# A minibinder on the sheet of an AsnC-type protein

The binder covers a largely hydrophobic β-sheet face and an exposed edge strand on its target, an HTH asnC-type domain-containing protein from Bacillales. All structures and binding effects here come from computation, not measurement.

Target sequence: MLDHIDHQILDLLRKNSRLTYTDIGKQINMSSPAVKSRIERLEDNVIKRYTIEVNNKELNKGIHGFVLFQTTKCERLTNYCEKNSNIINLWRISGESNYLAEVVCEEISELEQISKDTTHFAFSNILSVLGKYNVCDH

Starting 77-residue minibinder: SRLRSAVRAAADAEDGSIMVKLTVYVDDDGEVERYVFLLEVEPDGTFSVFADARAAKLLRNPEVREIIEEVVRRVRQ

Here is the predicted structure of the unmutated complex.
């Protein structure tokens, strides 16, 4: 069971996972060893992984798109998506389509290839970015 | 022709953005066509529009743009 201190530590790590035990201890008034002990337990039971957010344009991955899937073969689809490094997020959604995949890749053909790769077990609709906008009327 | 719209799904992303699936229906002389848009709405009020090639042409219609902007405003309320 997580206590209030565990939640404070998790919130700090969500904002900056490179905080040291000392940095966290200063913020929540705990010793570094006490913070370390809690984080190690959280890493065993609560924290699944640490990850990074990447500027994909700097990696020449400037194509950003989404794929809506409709499938009854959910395990085949999720296995495919897990193995495709261009698929950076996958959501189960409601409606006629039951999965939404977020894709970042180098070329538009890689986005189109996802539809071809999955044609035998899913219907797909590829959604490409048309533009970025701001609402004019606040 | 007549335009109708419906939000079919919404999901929150970890970075605070909201993903909205918007369907626009165009009734042209009794023939109803549906067009799907995905909106990625940022916390600062900017948004991105994703669509297939068929729906992309519909975005040129000012009424469709106004529907999208209204959806974005409602999502941020």
């Amino acid at each position: 069971m997580l206590d209030h201190i565990d939640h404070q530590i998790l919130d700090l790590l969500r904002k900056n996972s490179r905080l040291t035990y000392t940095d966290i201890g200063k913020q929540i008034n705990m010793s570094s060893p006490a913070v370390k002990s809690r984080i190690e337990r959280l890493e065993d039971n609560v924290i699944k992984r640490y990850t990074i957010e990447v500027n994909n344009k700097e990696l020449n991955k400037g194509i950003h798109g989404f794929v809506l899937f409709q499938t009854t073969k959910c395990e085949r689809l999720t296995n495919y998506c897990e193995k495709n490094s261009n698929i950076i997020n996958l959501w189960r959604i409601s409606g006629e389509s039951n999965y939404l995949a977020e894709v970042v890749c180098e070329e538009i053909s890689e986005l189109e290839q996802i539809s071809k790769d999955t044609t035998h077990f899913a219907f797909s609709n590829i959604l490409s970015v048309l533009g970025k906008y701001n609402v004019c009327d606040h | 022709s007549r335009l109708r719209s419906a939000v079919r799904a919404a999901a929150d992303a970890e970075d605070g953005s909201i993903m909205v699936k918007l369907t626009v229906y165009v009734d042209d002389d009794g023939e109803v066509e549906r067009y799907v848009f995905l909106l990625e709405v940022e916390p600062d009020g900017t948004f991105s529009v994703f669509a297939d090639a068929r729906a992309a042409k519909l975005l040129r219609n000012p009424e469709v743009r106004e529907i999208i902007e209204e959806v974005v405003r409602r999502v941020r309320q």

Each step makes substitutions in the current lead, initially this starting design.

## The paired strands and their neighbours

What's the binding verdict on F50I with V72A?

Result: Unfavorable, with weaker predicted binding. Binder Phe50, on strand 4, lies across target residues 64–66 and 127–129, while Val72 on binder helix 2 meets target Val135. The variant has no reliable pose, so losing the ring is only a possible cause.

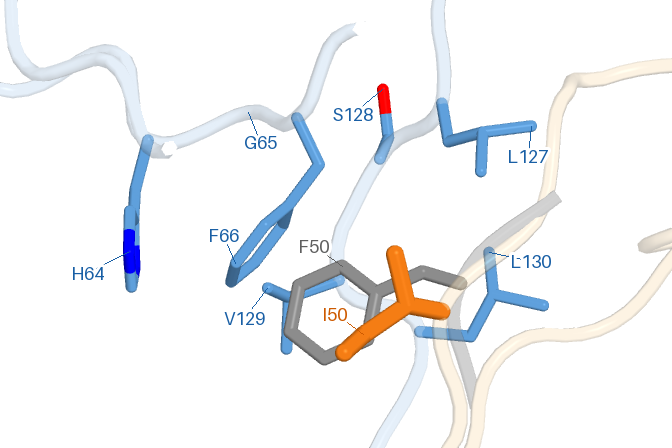
F50I near target Phe66 and Leu127 to Leu130, with the old side chain gray, the new orange and target residues blue. Only one of the repeated predictions is pictured each time, with dashes for its possible hydrogen bonds; the description keeps to bonds found in a majority of the models.

Should L38F with T46S and A56L be avoided?

Result: Yes, predicted binding drops. Binder Leu38, on strand 3, nestles against target Phe66, Leu100 and Leu127; binder Thr46 and Ala56 meet target Asn134 and Leu130, respectively. Crowding is plausible, but the variant's placement is uncertain.

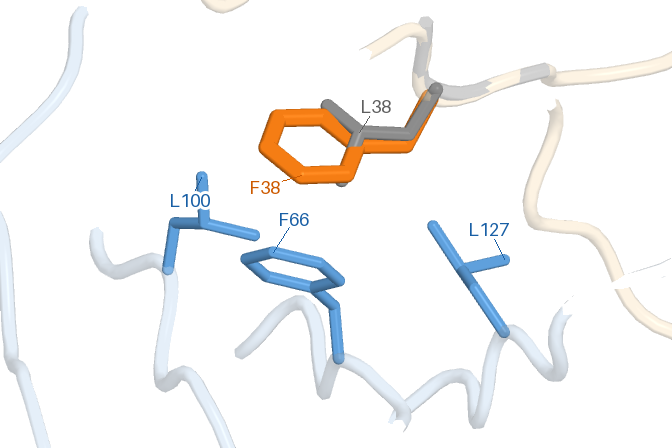
L38F laid onto the earlier pose, beside target Phe66, Leu100 and Leu127.

What do R34H, F47H and V49W do to the strength of the complex?

Result: Nothing notable is predicted, but the pose changes. Binder positions 47 and 49 lose their backbone hydrogen bonds to the target's edge strand, and position 34 loses its salt bridge to target Glu96. These losses leave the tie unexplained.

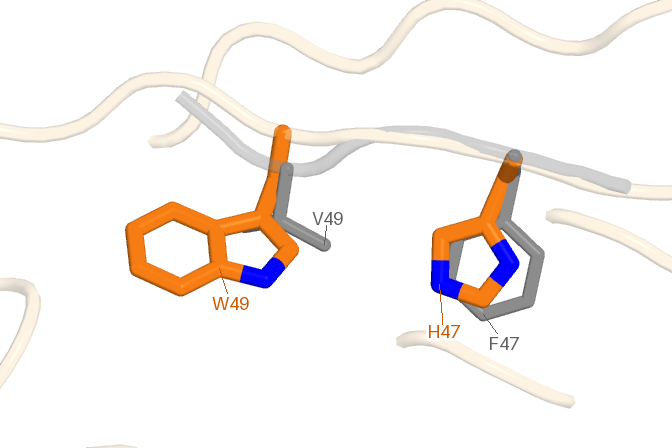
F47H and V49W, with the old binder laid onto the new pose.

Do S48Q, F50L and L59I improve binding, or are they a liability?

Result: Together they're a predicted liability. Binder Ser48 only grazes the target, Leu59 on binder helix 1 rests on target Leu130, and binder Phe50 again loses its ring. No dependable pose emerges to show the new contacts.

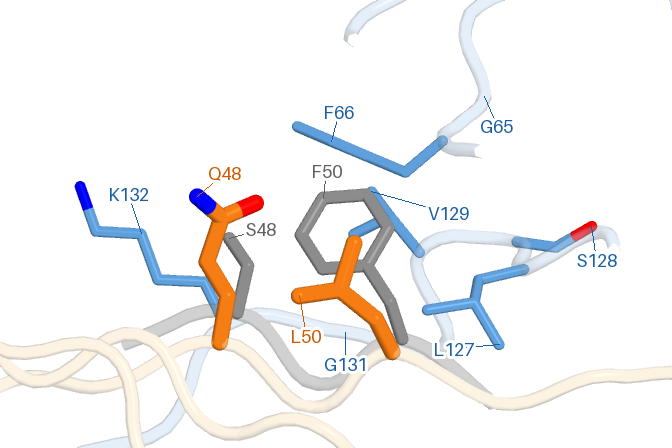
F50L and S48Q near target Phe66, Val129 and Lys132.

Can I adopt R34L with L38F without losing binding?

Result: No, binding is expected to drop. Leucine cannot reproduce binder Arg34's salt bridge to target Glu96, and phenylalanine may again be too bulky at 38. With the pose unresolved, neither can be singled out.

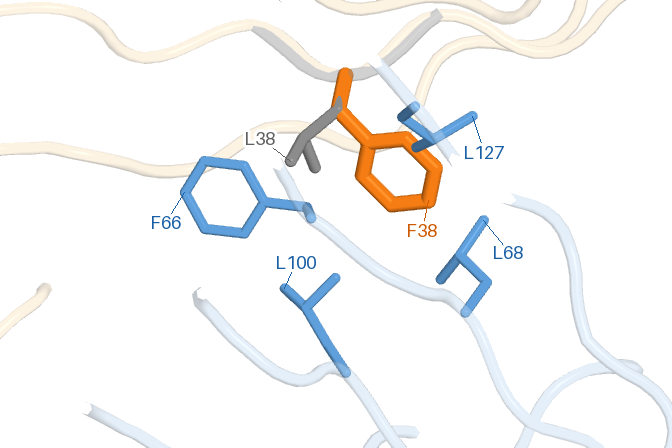
L38F laid onto the earlier pose, near target Phe66, Leu68, Leu100 and Leu127.

Does F47Y confer improved recognition of the target?

Result: No, modelled recognition is essentially unaffected. Binder Tyr47 keeps the backbone bond to target Tyr133 and the packing along that strand, so its hydroxyl seems merely tolerated. Elsewhere, binder Glu14 pairs with target Arg49.

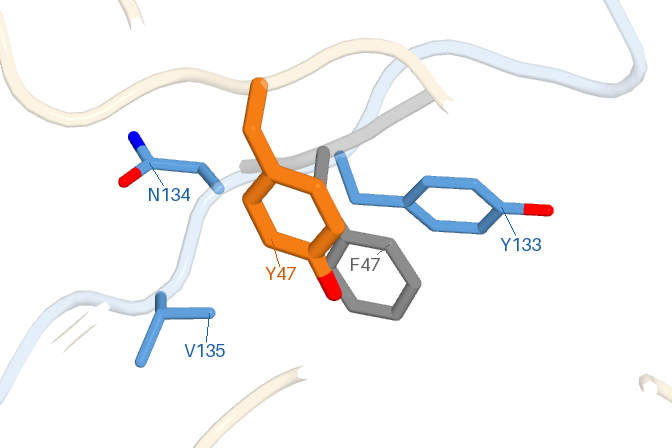
F47Y beside target Tyr133, Asn134 and Val135.

What's the binding verdict on S48N?

Result: Indifferent, with no real change predicted. Binder Asn48 leans on target Lys132, which serine only brushes, and binder Asp52 gains a hydrogen bond to target Asn125. Such polar contacts may do little more than replace water.

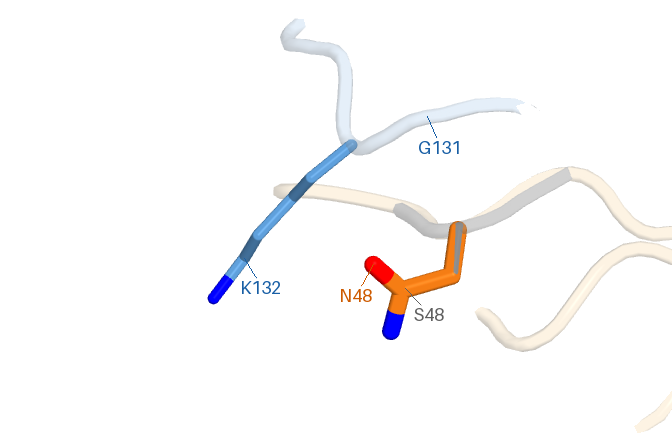
S48N beside target Gly131 and Lys132.

Should T46H be avoided?

Result: Not necessarily; it's computed to be neutral. Binder His46 retains target Asn134 and reaches target Lys132, which also forms a salt bridge with binder Glu42. The extra contacts bring no clear gain.

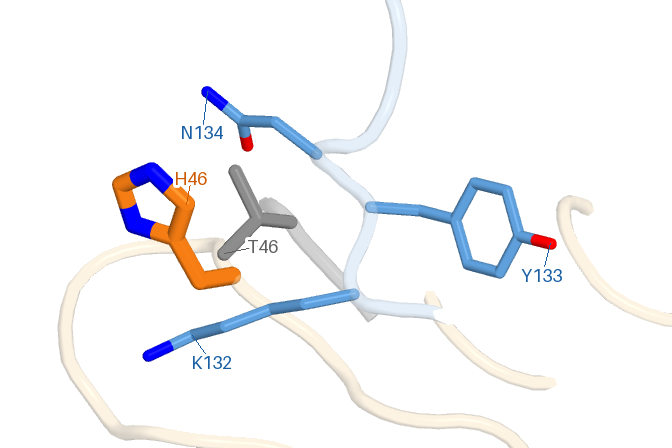
T46H beside target Lys132, Tyr133 and Asn134.

What do F47M and V49A do to the strength of the complex?

Result: They weaken it in the prediction. Binder Phe47 and Val49 pair with the edge strand and both press on target Tyr133. Slimmer side chains may support that pairing less well, though the variant cannot be placed reliably.

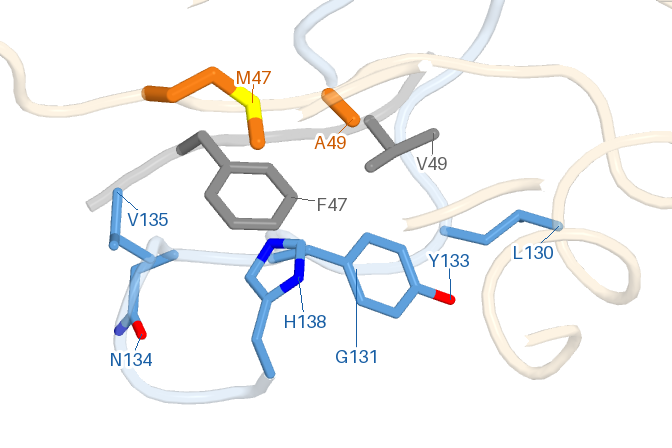
F47M and V49A near target Leu130, Gly131 and Tyr133.

## The sheet face

Does E40V improve binding, or is it a liability?

Result: It greatly improves predicted binding, and this variant replaces the starting design as the current lead. Binder Glu40, on strand 3, sits near the likewise negative target Glu102; valine instead contacts target Phe66. Trading repulsion for hydrophobic packing probably explains the gain. Binder Glu42 also pairs with target Lys132, as it does in the neutral T46H.

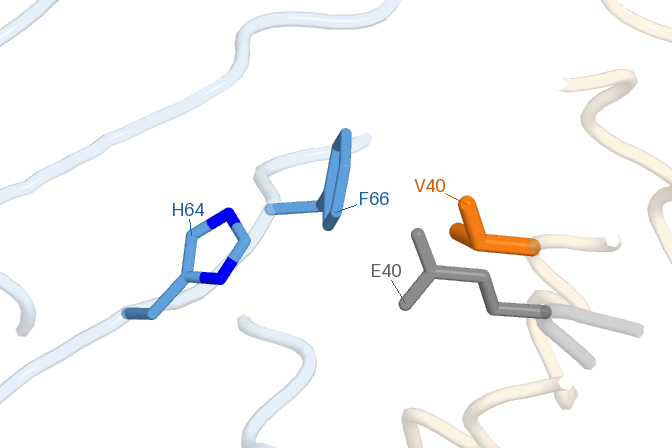
E40V beside target His64 and Phe66.

Can I adopt A11I with T46S without losing binding?

Result: Yes, binding is expected to hold steady, so the current lead stays. Binder Ile11 extends alanine's contact with target Trp91 to Ile93. This may be offset as binder Ser46 loosens from target Asn134 and binder Glu42 loses its salt bridge.

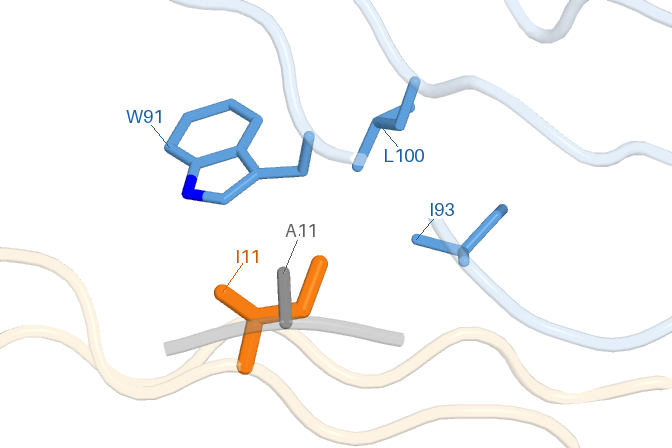
A11I near target Trp91, Ile93 and Leu100.

Do E14D, F50W and V72M confer improved recognition?

Result: No, predicted recognition is about the same, and none is kept. Binder Trp50 covers the same patch as phenylalanine, suggesting either ring fits. Binder Asp14 preserves the salt bridge to target Arg49, while binder Met72 loses touch with target Val135.

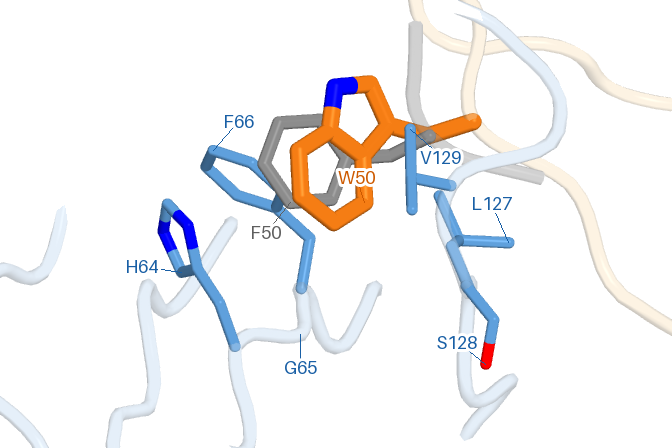
F50W beside target His64 to Phe66 and Leu127 to Val129.

What's the binding verdict on F37Y, L38R and E42D?

Result: Very unfavorable, with far weaker predicted binding. Binder Phe37 only skims target Leu130, and binder Glu42 pairs with target Lys132. Replacing binder Leu38 with a charge against target Phe66 and Leu100 seems the likeliest problem, but no trustworthy pose confirms it.

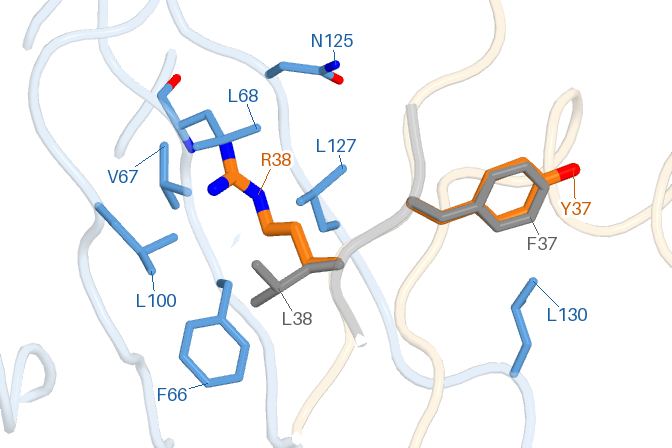
L38R and F37Y laid onto the earlier pose, near target Phe66, Leu100 and Leu130.

## The edge strand and the surrounding rim

Should A13R with T46N and L59F be avoided?

Result: No, they boost predicted binding, and all join the current lead. Where alanine hardly reaches the target, binder Arg13 forms a salt bridge with target Glu102. Binder Asn46 turns contact with target Asn134 into a hydrogen bond, and the larger binder Phe59 spans target Tyr133 as well as Leu130. Any of these could contribute.

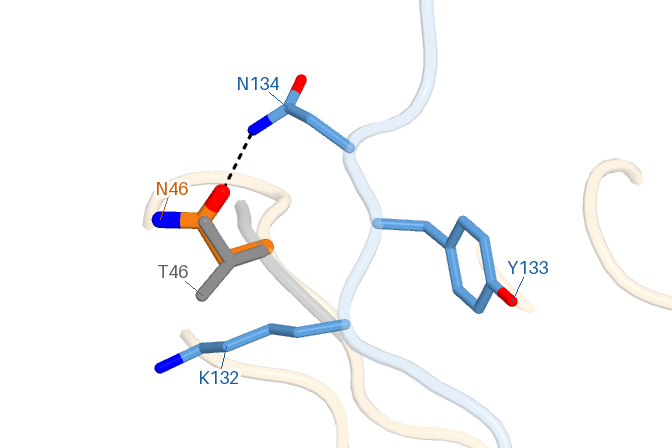
T46N near target Lys132 to Asn134, with the old binder laid onto the new pose.

What do V49M and F50V do to the strength of the complex?

Result: They sharply weaken the modelled complex. Binder Met49 keeps valine's contacts, but binder Val50 falls short of target His64 and Gly65. Binder Met19 and Val40 also leave target Phe66, suggesting the missing ring helps seat the whole sheet.

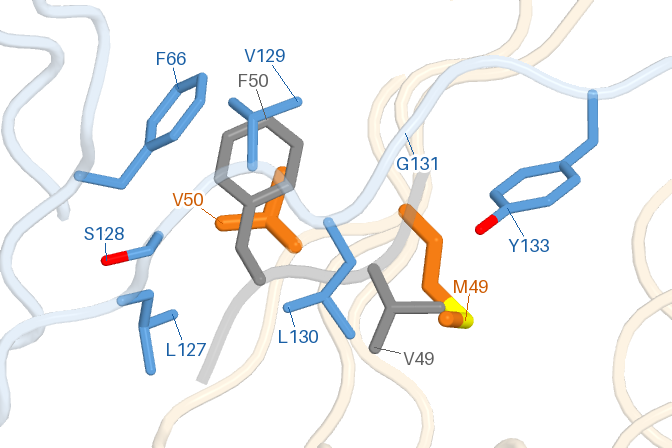
F50V and V49M near target Phe66, Leu127 to Gly131 and Tyr133.

Do A10V and D52N improve binding, or are they a liability?

Result: They improve predicted binding and are carried forward. Binder Val10, on strand 1, reaches the hydrophobic target Ile93, where alanine has no lasting contact. In a binder loop, Asn52 keeps aspartate's hydrogen bond to target Asn125 while shedding its charge. Either change may help.

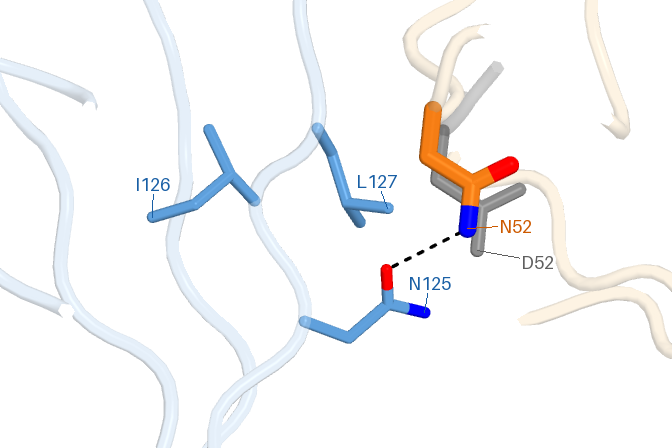
D52N beside target Asn125, Ile126 and Leu127.

Can I adopt V36G with F59R without losing binding?

Result: No, binding is expected to fall. Binder Arg59 loses target Tyr133 and scarcely meets Leu130, a patch apparently better suited to a ring. Binder Gly36 gives up valine's faint contacts and may loosen strand 3.

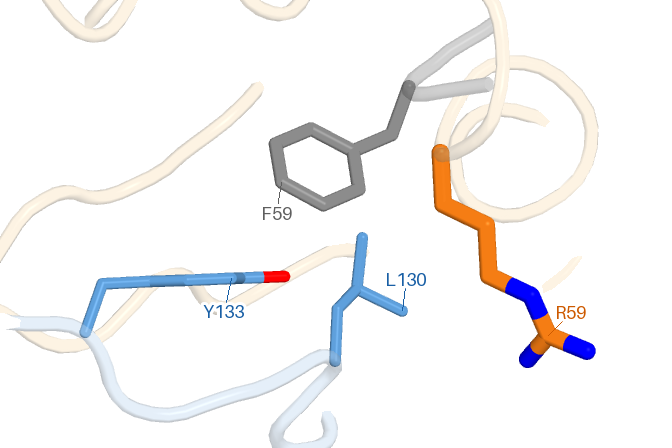
F59R near target Leu130 and Tyr133.

Do S17T, N46S and S48W confer improved recognition?

Result: Yes, predicted recognition improves, and all are kept. Binder Trp48 lays its broad ring on target Val129 and Lys132, where serine offers little. Binder position 17 stays off the target and 46 touches only lightly before and after, so tryptophan is a plausible contributor, though untested alone.

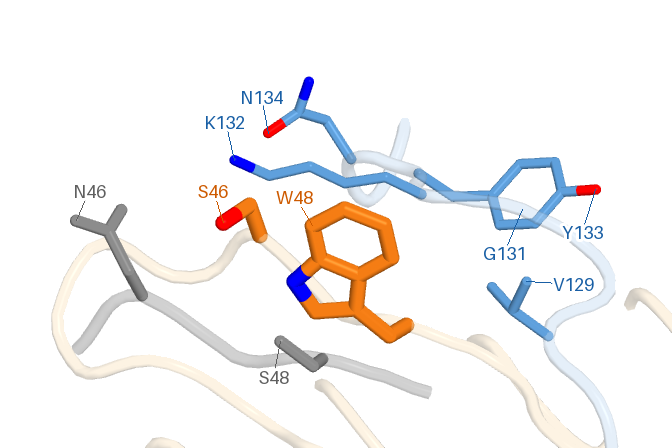
S48W and N46S near target Val129, Lys132 and Asn134.

## The whole interface

The best design carries A10V, A13R, S17T, E40V, T46S, S48W, D52N and L59F, and is predicted to bind far better than the start.

Final sequence: SRLRSAVRAVADREDGTIMVKLTVYVDDDGEVERYVFLLVVEPDGSFWVFANARAAKLFRNPEVREIIEEVVRRVRQ

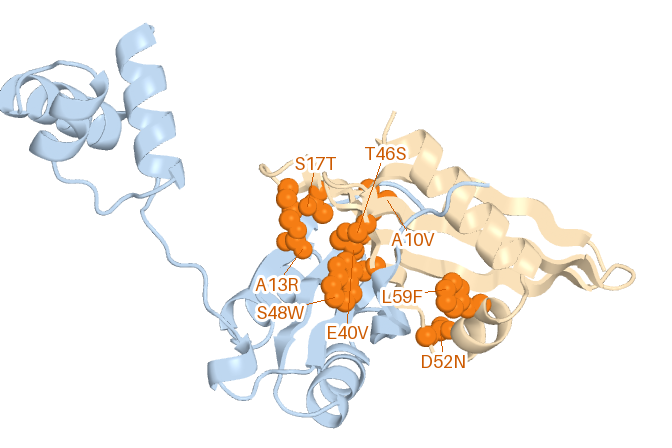
The final complex, with the target pale blue, the binder pale orange and side chains that differ from the start as orange spheres.

The predictions favor a binder strand whose positions 47, 49 and 51 pair with the target's edge strand, with an aromatic side chain at 50 and phenylalanine or tyrosine at 47 in this pose. Over target Phe66 they favor moderately sized hydrophobic residues, binder Leu38 and Val40. The clearest single lesson is to replace the acid near target Glu102.

Grouped substitutions also support rings at binder positions 48 and 59, arginine at 13, valine at 10 and asparagine at 52. The predictions argue against an acid at binder position 40 and, from combined changes only, against an aliphatic residue at 50, a bulky or charged one at 38, and glycine at 36 with arginine at 59.